The surface this nanobody covers on prefoldin subunit 1 from Brachionus is formed by two helical stretches. One is rich in glutamine, the other presents lysines and small hydroxyl-bearing residues, and both carry some hydrophobic side chains.

Target sequence: MSTAVLHPNVDLELKKAFEDLQVKMLTNRNQMKVIGAQVDQLKRQIQHAKLTESELNQLEKSVPMYEGIGRMFVLSDKDKVMKNLDTKAKNYETKIQSLEKSKEYLEKSLKDSEQSLRELISVKQGKK

Starting nanobody: QVQLQESGGGLVQAGGSLRLSCAVSGSFFSLYGVDWYRQAPGKQRELVASLNFIGGAAYADSVKGRFTITRDNAKNTVYLQMNSLKPEDTAVYYCHADVFTGAPSLTLGDYWGQGTQVTVSS

Co-folded model of the target and the binder:
């Protein structure tokens, strides 16, 4: 917290408004950092799912298929795993889009808070 | 350890409304993203709505404008308000929580509730 920006003749209401805006701005910056880390983790999970999908496709091409008694587990399990990987990646993309939209809102809120602070300081100094 | 418990399912006529609740136990609720999924018989489980930790929401196209996801941090609860329900909304609805720690060596946690049945009659 800092009061060094304000002149000695600023009233208590201006000081409180300044401090409230500073707390809000710090909170917004911290939230944006957490969003960034969550987006990065989700992107890594998507990339991992895509690499796993690629490896499963490669394995199918190299594995001989046997018909007859009870050896069809591989194909059925692969189809289920592939569908689950695709669904997981799509859901993570949706979560990334929501987080990025929230980050844009926080950036705008920060800019609006900076402008409000500048106006508050200007009005108080100009109206004395 | 995160535990999720859904409630609020039931039978409703088409055009009606239901509100589902998901009570989330465990530490760090303020860091959870919470989602609603649904699964109709014979279909894959699909994402219906997602709510990130600061309140940003996303919706499947099939429910936009009809469903609203919200959270109450004081009660550690996430809600799904479902309006203008259609027979195709009939499904088991699941609450899901992601736990993000930010540590590079940890994976996202996948925590699911047991589900609640929603049935929409024509």
């Amino acid at each position: 917290m800092s009061t060094a920006v304000l002149h000695p003749n600023v009233d208590l209401e201006l000081k409180k408004a300044f401090e409230d805006l500073q707390v809000k701005m710090l909170t917004n910056r911290n939230q944006m950092k957490v969003i960034g880390a969550q987006v990065d983790q989700l992107k890594r999970q998507i990339q991992h799912a895509k690499l796993t999908e690629s490896e499963l496709n490669q394995l199918e091409k190299s594995v001989p298929m046997y018909e007859g008694i009870g050896r069809m587990f591989v194909l059925s399990d692969k189809d289920k795993v592939m569908k689950n990987l695709d669904t997981k990646a799509k859901n993570y993309e949706t979560k990334i889009q929501s987080l990025e939209k929230s980050k844009e809102y926080l950036e705008k809120s920060l800019k609006d808070s900076e402008q409000s602070l500048r106006e508050l300081i200007s009005v108080k100094q100009g109206k004395k | 350890q995160v535990q999720l418990q859904e409630s609020g399912g039931g039978l409703v006529q088409a055009g009606g409304s239901l509100r589902l609740s998901c009570a989330v136990s465990g530490s760090f609720f303020s860091l959870y993203g919470v989602d609603w999924y649904r699964q109709a018989p014979g279909k894959q489980r699909e994402l219906v709505a997602s709510l990130n930790f600061i309140g940003g929401a996303a919706y499947a196209d099939s429910v936009k404008g009809r469903f609203t996801i919200t959270r109450d941090n004081a009660k550690n609860t996430v809600y799904l308000q479902m309006n203008s329900l259609k027979p195709e909304d009939t499904a088991v609805y699941y609450c899901h929580a992601d736990v993000f720690t930010g540590a590079p060596s940890l994976t996202l946690g996948d925590y699911w509730g047991q589900g609640t049945q929603v049935t929409v009659s024509s």

Numbering runs sequentially along each chain rather than following an antibody scheme. All structures and binding effects here are computed and would take experiments to confirm.

At the start, the binder's CDR2 loop reaches both stretches, with Phe53 against the target's Val34, Ile35 and Gln38, and Asn52 hydrogen-bonded to its Ser98 and Ser102. The binder's Asp35 in CDR1 and Asp98 in CDR3 form salt bridges with the target's Lys95. Each variant is built on the best design so far and compared with it, and mutations, always in the binder, are kept only if the variant scores above it.

T101V and L106G, both in CDR3, together score above the starting design. Binder position 101 has no lasting target contact as either threonine or valine, and position 106 only grazes the target's Gln41 before and after. Glycine may let the loop settle differently, but the contacts do not explain the gain. Both mutations are carried forward.

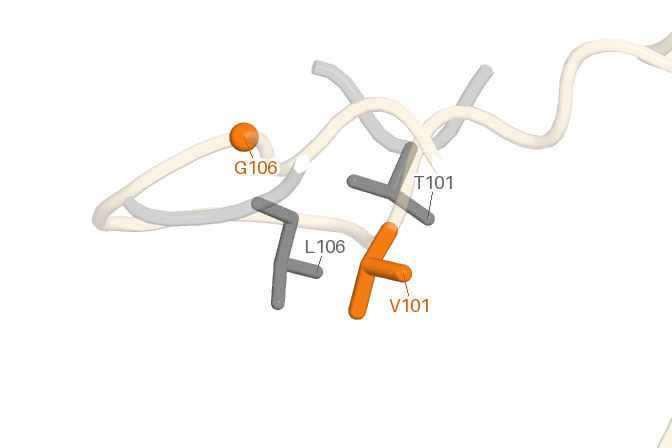
T101V and L106G, with no target residue near enough to draw; close-ups show old side chains in gray, new ones in orange and target residues in blue. In every panel, a dashed line is a polar contact in that particular model; only those that persist from model to model count as bonds in the text.

D35S in CDR1 with L108V in CDR3 scores far below the best design so far, and no reliable bound arrangement is predicted. Serine lacks the charge that pairs the binder's Asp35 with the target's Lys95, while valine has less reach than Leu108, which rests against the target's Gln41 and Gln45. Either loss could be responsible.

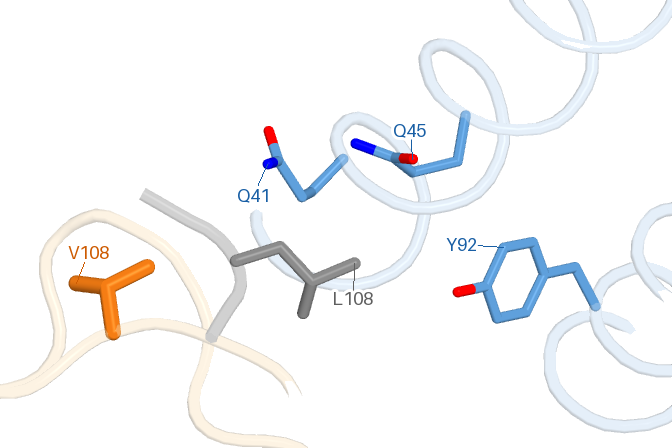
L108V laid onto the earlier design's pose, with target Gln41, Gln45 and Tyr92.

Two CDR2 mutations, N52D and A57T, give a variant that scores far below and cannot be placed confidently on the target. The binder's Ala57 hardly meets the target, but Asn52 hydrogen-bonds to the target's Ser98 and Ser102 and lies against its Leu99. Aspartate keeps the shape while replacing a hydrogen-bond donor with a charge, a plausible cause that this pair does not isolate.

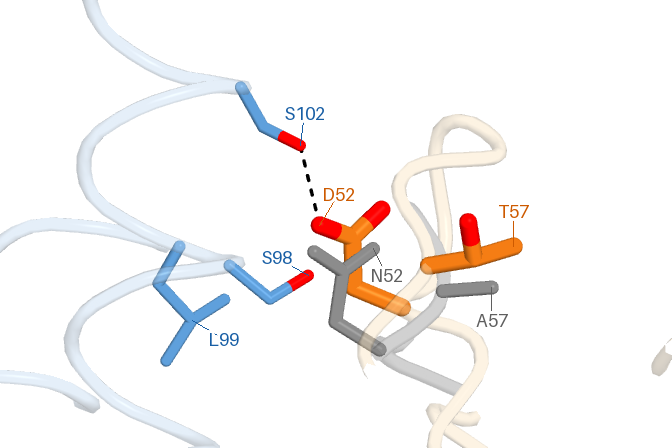
N52D and A57T, with target Ser98, Leu99 and Ser102.

With D35L and F100S, the design falls far below the best so far. Leucine cannot form the salt bridge to the target's Lys95, and serine removes the CDR3 ring that packs against the target's Gln38 and Gln41. With two contacts disturbed and no dependable model of the complex, the blame cannot be divided.

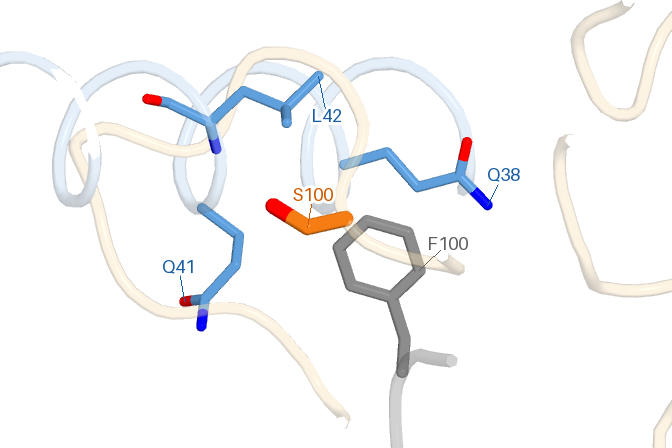
F100S laid onto the earlier design's pose, with target Gln38, Gln41 and Leu42.

N52D paired with I54V also scores far below, leaving the binder's position uncertain. The binder's Ile54 in CDR2 contacts the target's Gln31, Ser102 and Leu106, and valine shortens it by one carbon. Suspicion falls more on N52D, now shared by two variants with the same outcome.

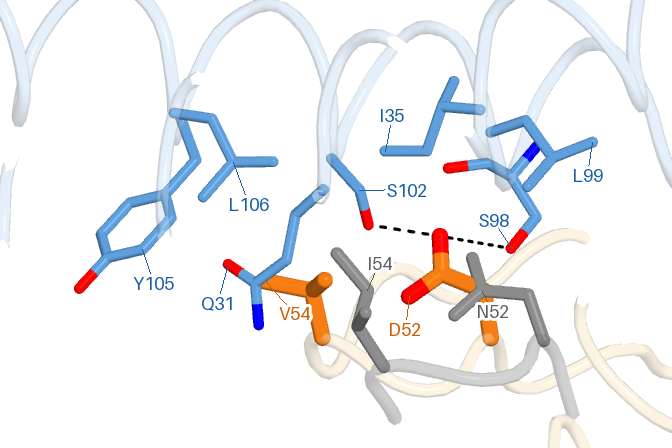
I54V and N52D, with target residues including Gln31, Ser98, Ser102 and Leu106.

F53Y on its own scores far below the best design so far. The binder's Phe53 nestles among the target's Gln31, Val34, Ile35, Gln38 and Leu99, whereas the tyrosine version has no convincing placement. The only addition is a hydroxyl, which suggests that this partly hydrophobic site is particular about the size and polarity of its occupant.

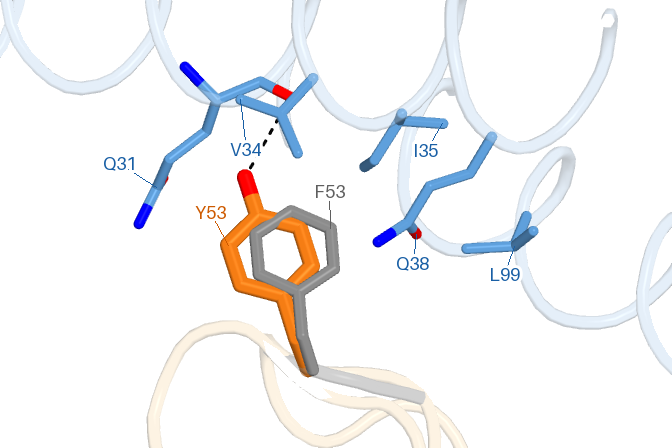
F53Y, with target Gln31, Val34, Ile35, Gln38 and Leu99.

Made alone, I54V scores above the best design so far and is kept. Valine still packs against the target's Gln31 but gives up Ser102 and Leu106, so the gain does not come from added contact here. The result also clarifies the earlier pair: since valine is tolerated, N52D is the likely cause of that drop.

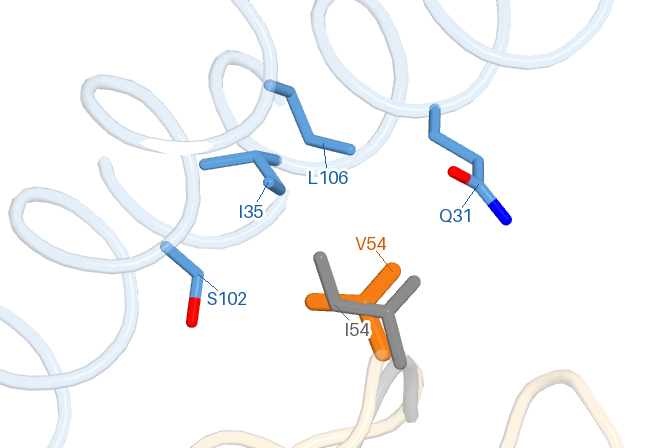
I54V, with target Gln31, Ile35, Ser102 and Leu106.

F53L lands far below the best design so far. Leucine holds on to the target's Val34 and Ile35 but loses Gln31, Gln38 and Leu99. The binder's Gly106 and Leu108 also lose their contacts with the target's Gln41, while its framework Leu47 picks up the target's Thr94. The phenyl ring, which spans both helical stretches, may help seat the whole nanobody.

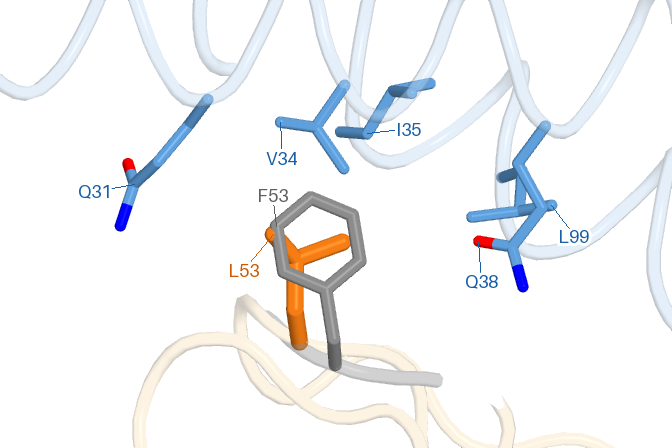
F53L, with target Gln31, Val34, Ile35, Gln38 and Leu99.

The CDR2 mutation A58Q scores below the best design so far. Glutamine packs against the target's Thr94 and Ser98, which alanine only brushes, and the binder's Gln44 gains a hydrogen bond to the target's Lys83. These additions do not account for the decline, a reminder that more contact need not mean better predicted binding.

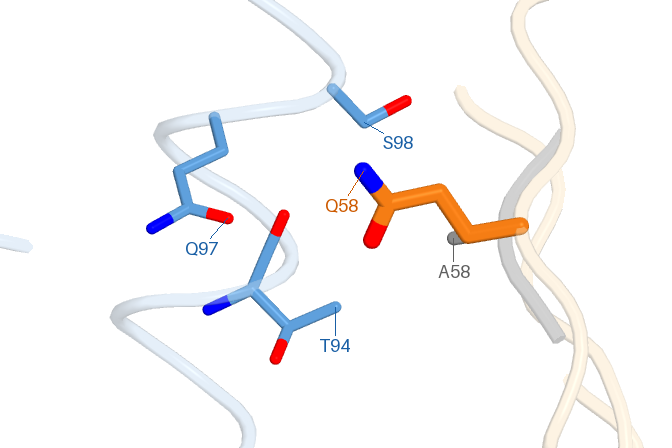
A58Q, with target Thr94, Gln97 and Ser98.

Combining G56L in CDR2 with S105Y in CDR3 puts the variant below the best design so far. Leucine packs against the target's Ser98 and Lys101, and the binder's nearby Val54 trades the target's Gln31 for Ile35 and Ser102. The new tyrosine finds no stable partner, where serine skims the target's Arg44. Replacing glycine may distort CDR2, though either mutation could carry the cost.

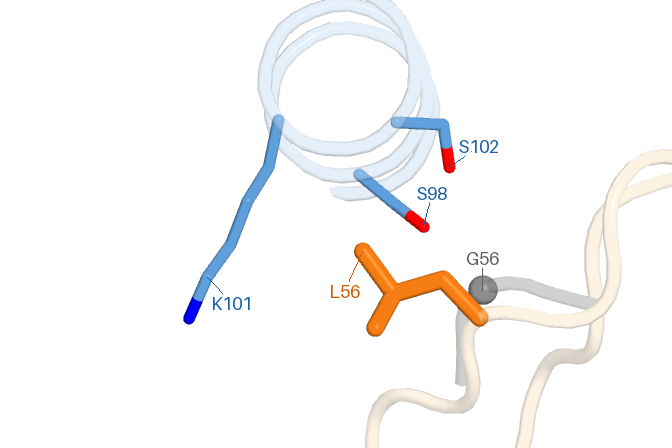
G56L, with target Ser98, Lys101 and Ser102.

P104L in CDR3 scores far below, with no trustworthy complex predicted. The binder's Pro104 hydrogen-bonds to the target's Arg44 through its backbone. Leucine has the atoms to do the same, so the likelier loss is the proline ring's restraint on the shape of the loop.

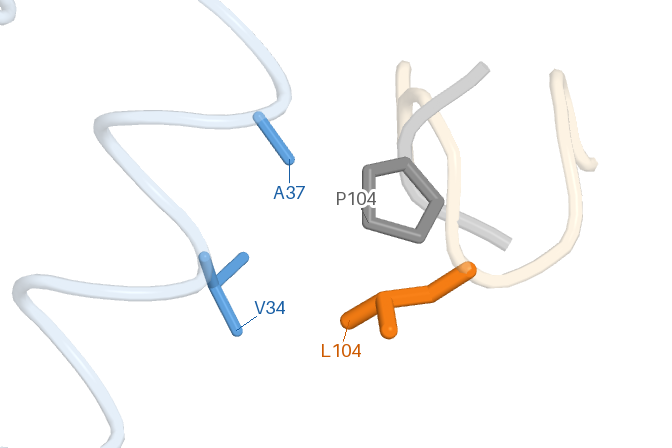
P104L, with target Val34 and Ala37.

A variant carrying N52L and F53M comes in far below and has no well-defined position on the target. Leucine cannot reproduce the side-chain hydrogen bonds from the binder's Asn52 to the target's Ser98 and Ser102. Methionine puts a flexible chain where a flat ring meets the target's Val34, Ile35 and Leu99. Either change could be enough.

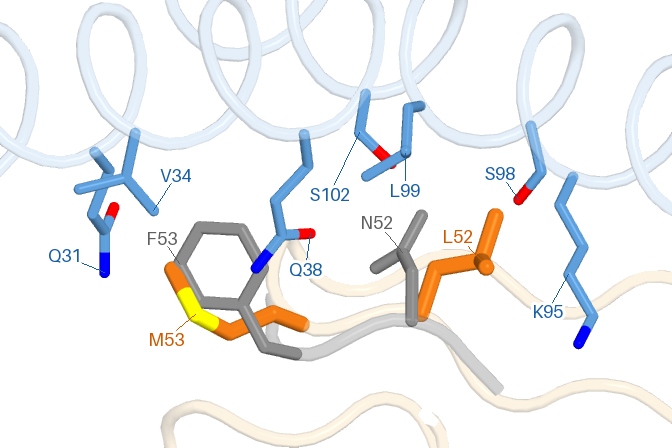
F53M and N52L laid onto the earlier design's pose, with target residues including Val34, Gln38, Ser98 and Ser102.

N52L with D98L likewise scores far below, without a credible bound model. Besides the hydrogen bonds of the binder's Asn52, this removes the salt bridge from its Asp98 to the target's Lys95. Hydrophobic side chains seem poorly suited to these polar partners, although the separate effects are unknown.

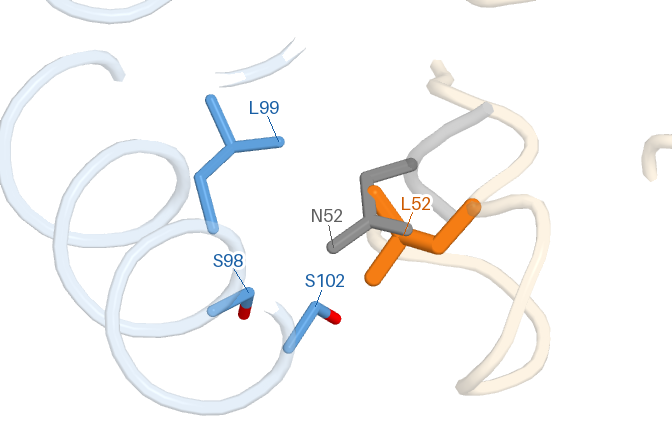
N52L, with target Ser98, Leu99 and Ser102.

S50G in CDR2 and T107R in CDR3 take the design far below the best so far. The binder's Ser50 and Thr107 make only glancing contact with the target's Lys95 and Gln41, respectively, yet the variant cannot be reliably positioned. The contacts offer little explanation; glycine might loosen CDR2, or arginine might be too bulky.

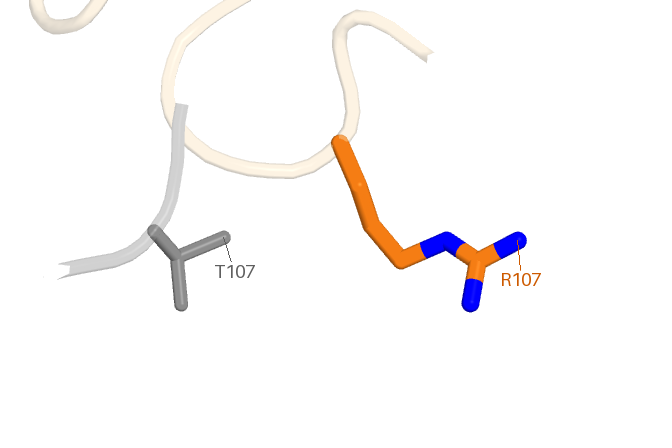
T107R laid onto the earlier design's pose, with no target residue near enough to draw.

F53I scores far below the best design so far. Of the target residues around the original ring, isoleucine retains only Val34, and the binder's Gly106 loses its backbone hydrogen bond to the target's Gln41. As with leucine, being hydrophobic is apparently not enough without the size and shape of phenylalanine.

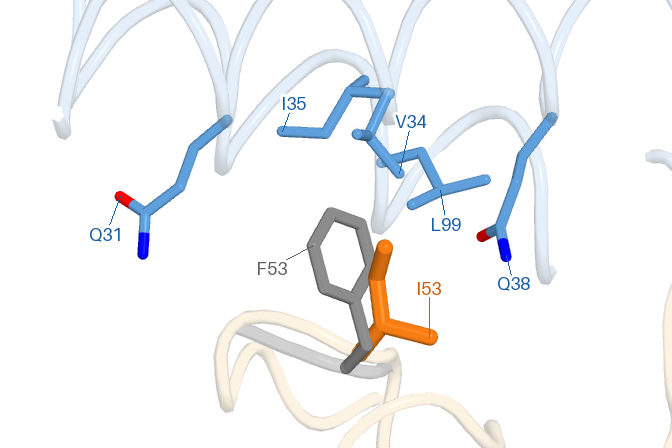
F53I, with target Gln31, Val34, Ile35, Gln38 and Leu99.

Together, S50H and L108I score above the best design so far, and both are retained. Histidine packs against the target's Lys95, which serine scarcely reaches, and hydrogen-bonds to its Ser98. Isoleucine keeps the target's Gln41 and Gln45 and adds Leu42. Each appears to fit its helix more closely, but neither can be credited alone.

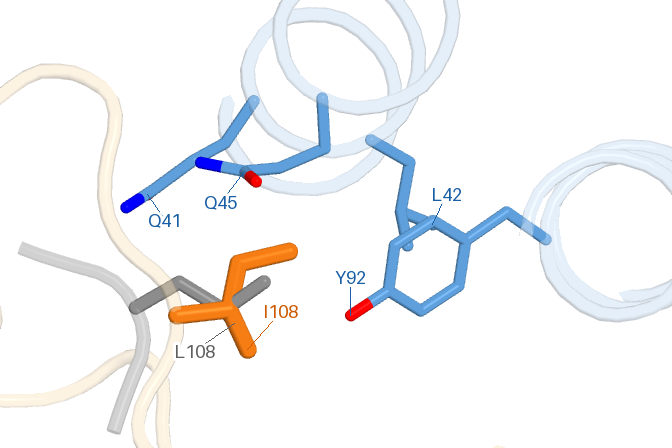
L108I, with target Gln41, Leu42, Gln45 and Tyr92.

F100L scores below the best design so far. Leucine still meets the target's Gln38 and Leu42, but a backbone hydrogen bond replaces its packing against Gln41. The binder's Val101 gains contact with the target's Gln38, while its Thr107 loses a backbone hydrogen bond to Gln41 and its Ile108 loses Leu42. The larger ring probably supports the neighbouring CDR3 contacts.

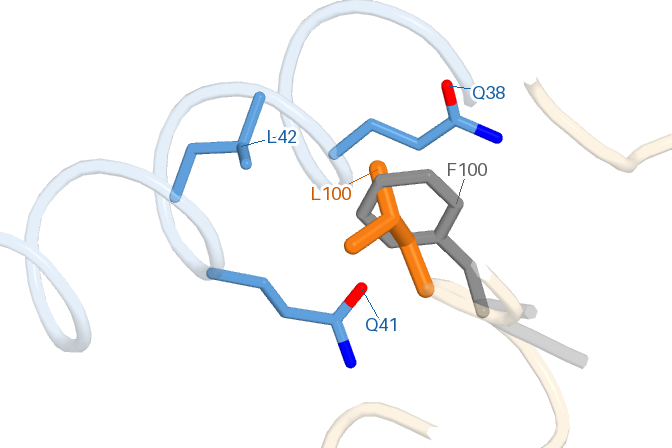
F100L, with target Gln38, Gln41 and Leu42.

The best design overall carries S50H, I54V, T101V, L106G and L108I. It scores far above the start, and its interface is predicted with confidence.

Final nanobody: QVQLQESGGGLVQAGGSLRLSCAVSGSFFSLYGVDWYRQAPGKQRELVAHLNFVGGAAYADSVKGRFTITRDNAKNTVYLQMNSLKPEDTAVYYCHADVFVGAPSGTIGDYWGQGTQVTVSS

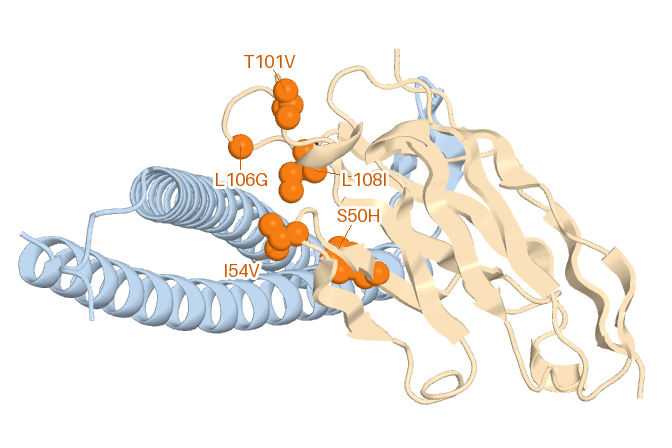
The whole final complex, with the target pale blue, the binder pale orange and side chains that differ from the start as orange spheres.

For this target, the predictions favor a binder that grips both helical stretches. The clearest preference is phenylalanine at binder position 53, against the target's Val34, Ile35 and Leu99, with tyrosine, leucine and isoleucine all faring much worse. The target's Gln38, Gln41, Leu42 and Gln45 suit hydrophobic CDR3 side chains, Phe100 and Ile108, supported by backbone hydrogen bonds from Gly106 and Thr107.

On the other stretch, the predictions favor polar partners: binder Asn52 for the target's Ser98 and Ser102, His50 for its Lys95 and Ser98, and Asp35 and Asp98 for the charge of Lys95. That evidence comes from paired mutations, so individual contributions are less certain. They also favor keeping Pro104 and using valine at binder position 54, and they argue against removing the aspartates, putting aspartate or leucine at 52, or enlarging binder residues such as Ala58 merely to add contact.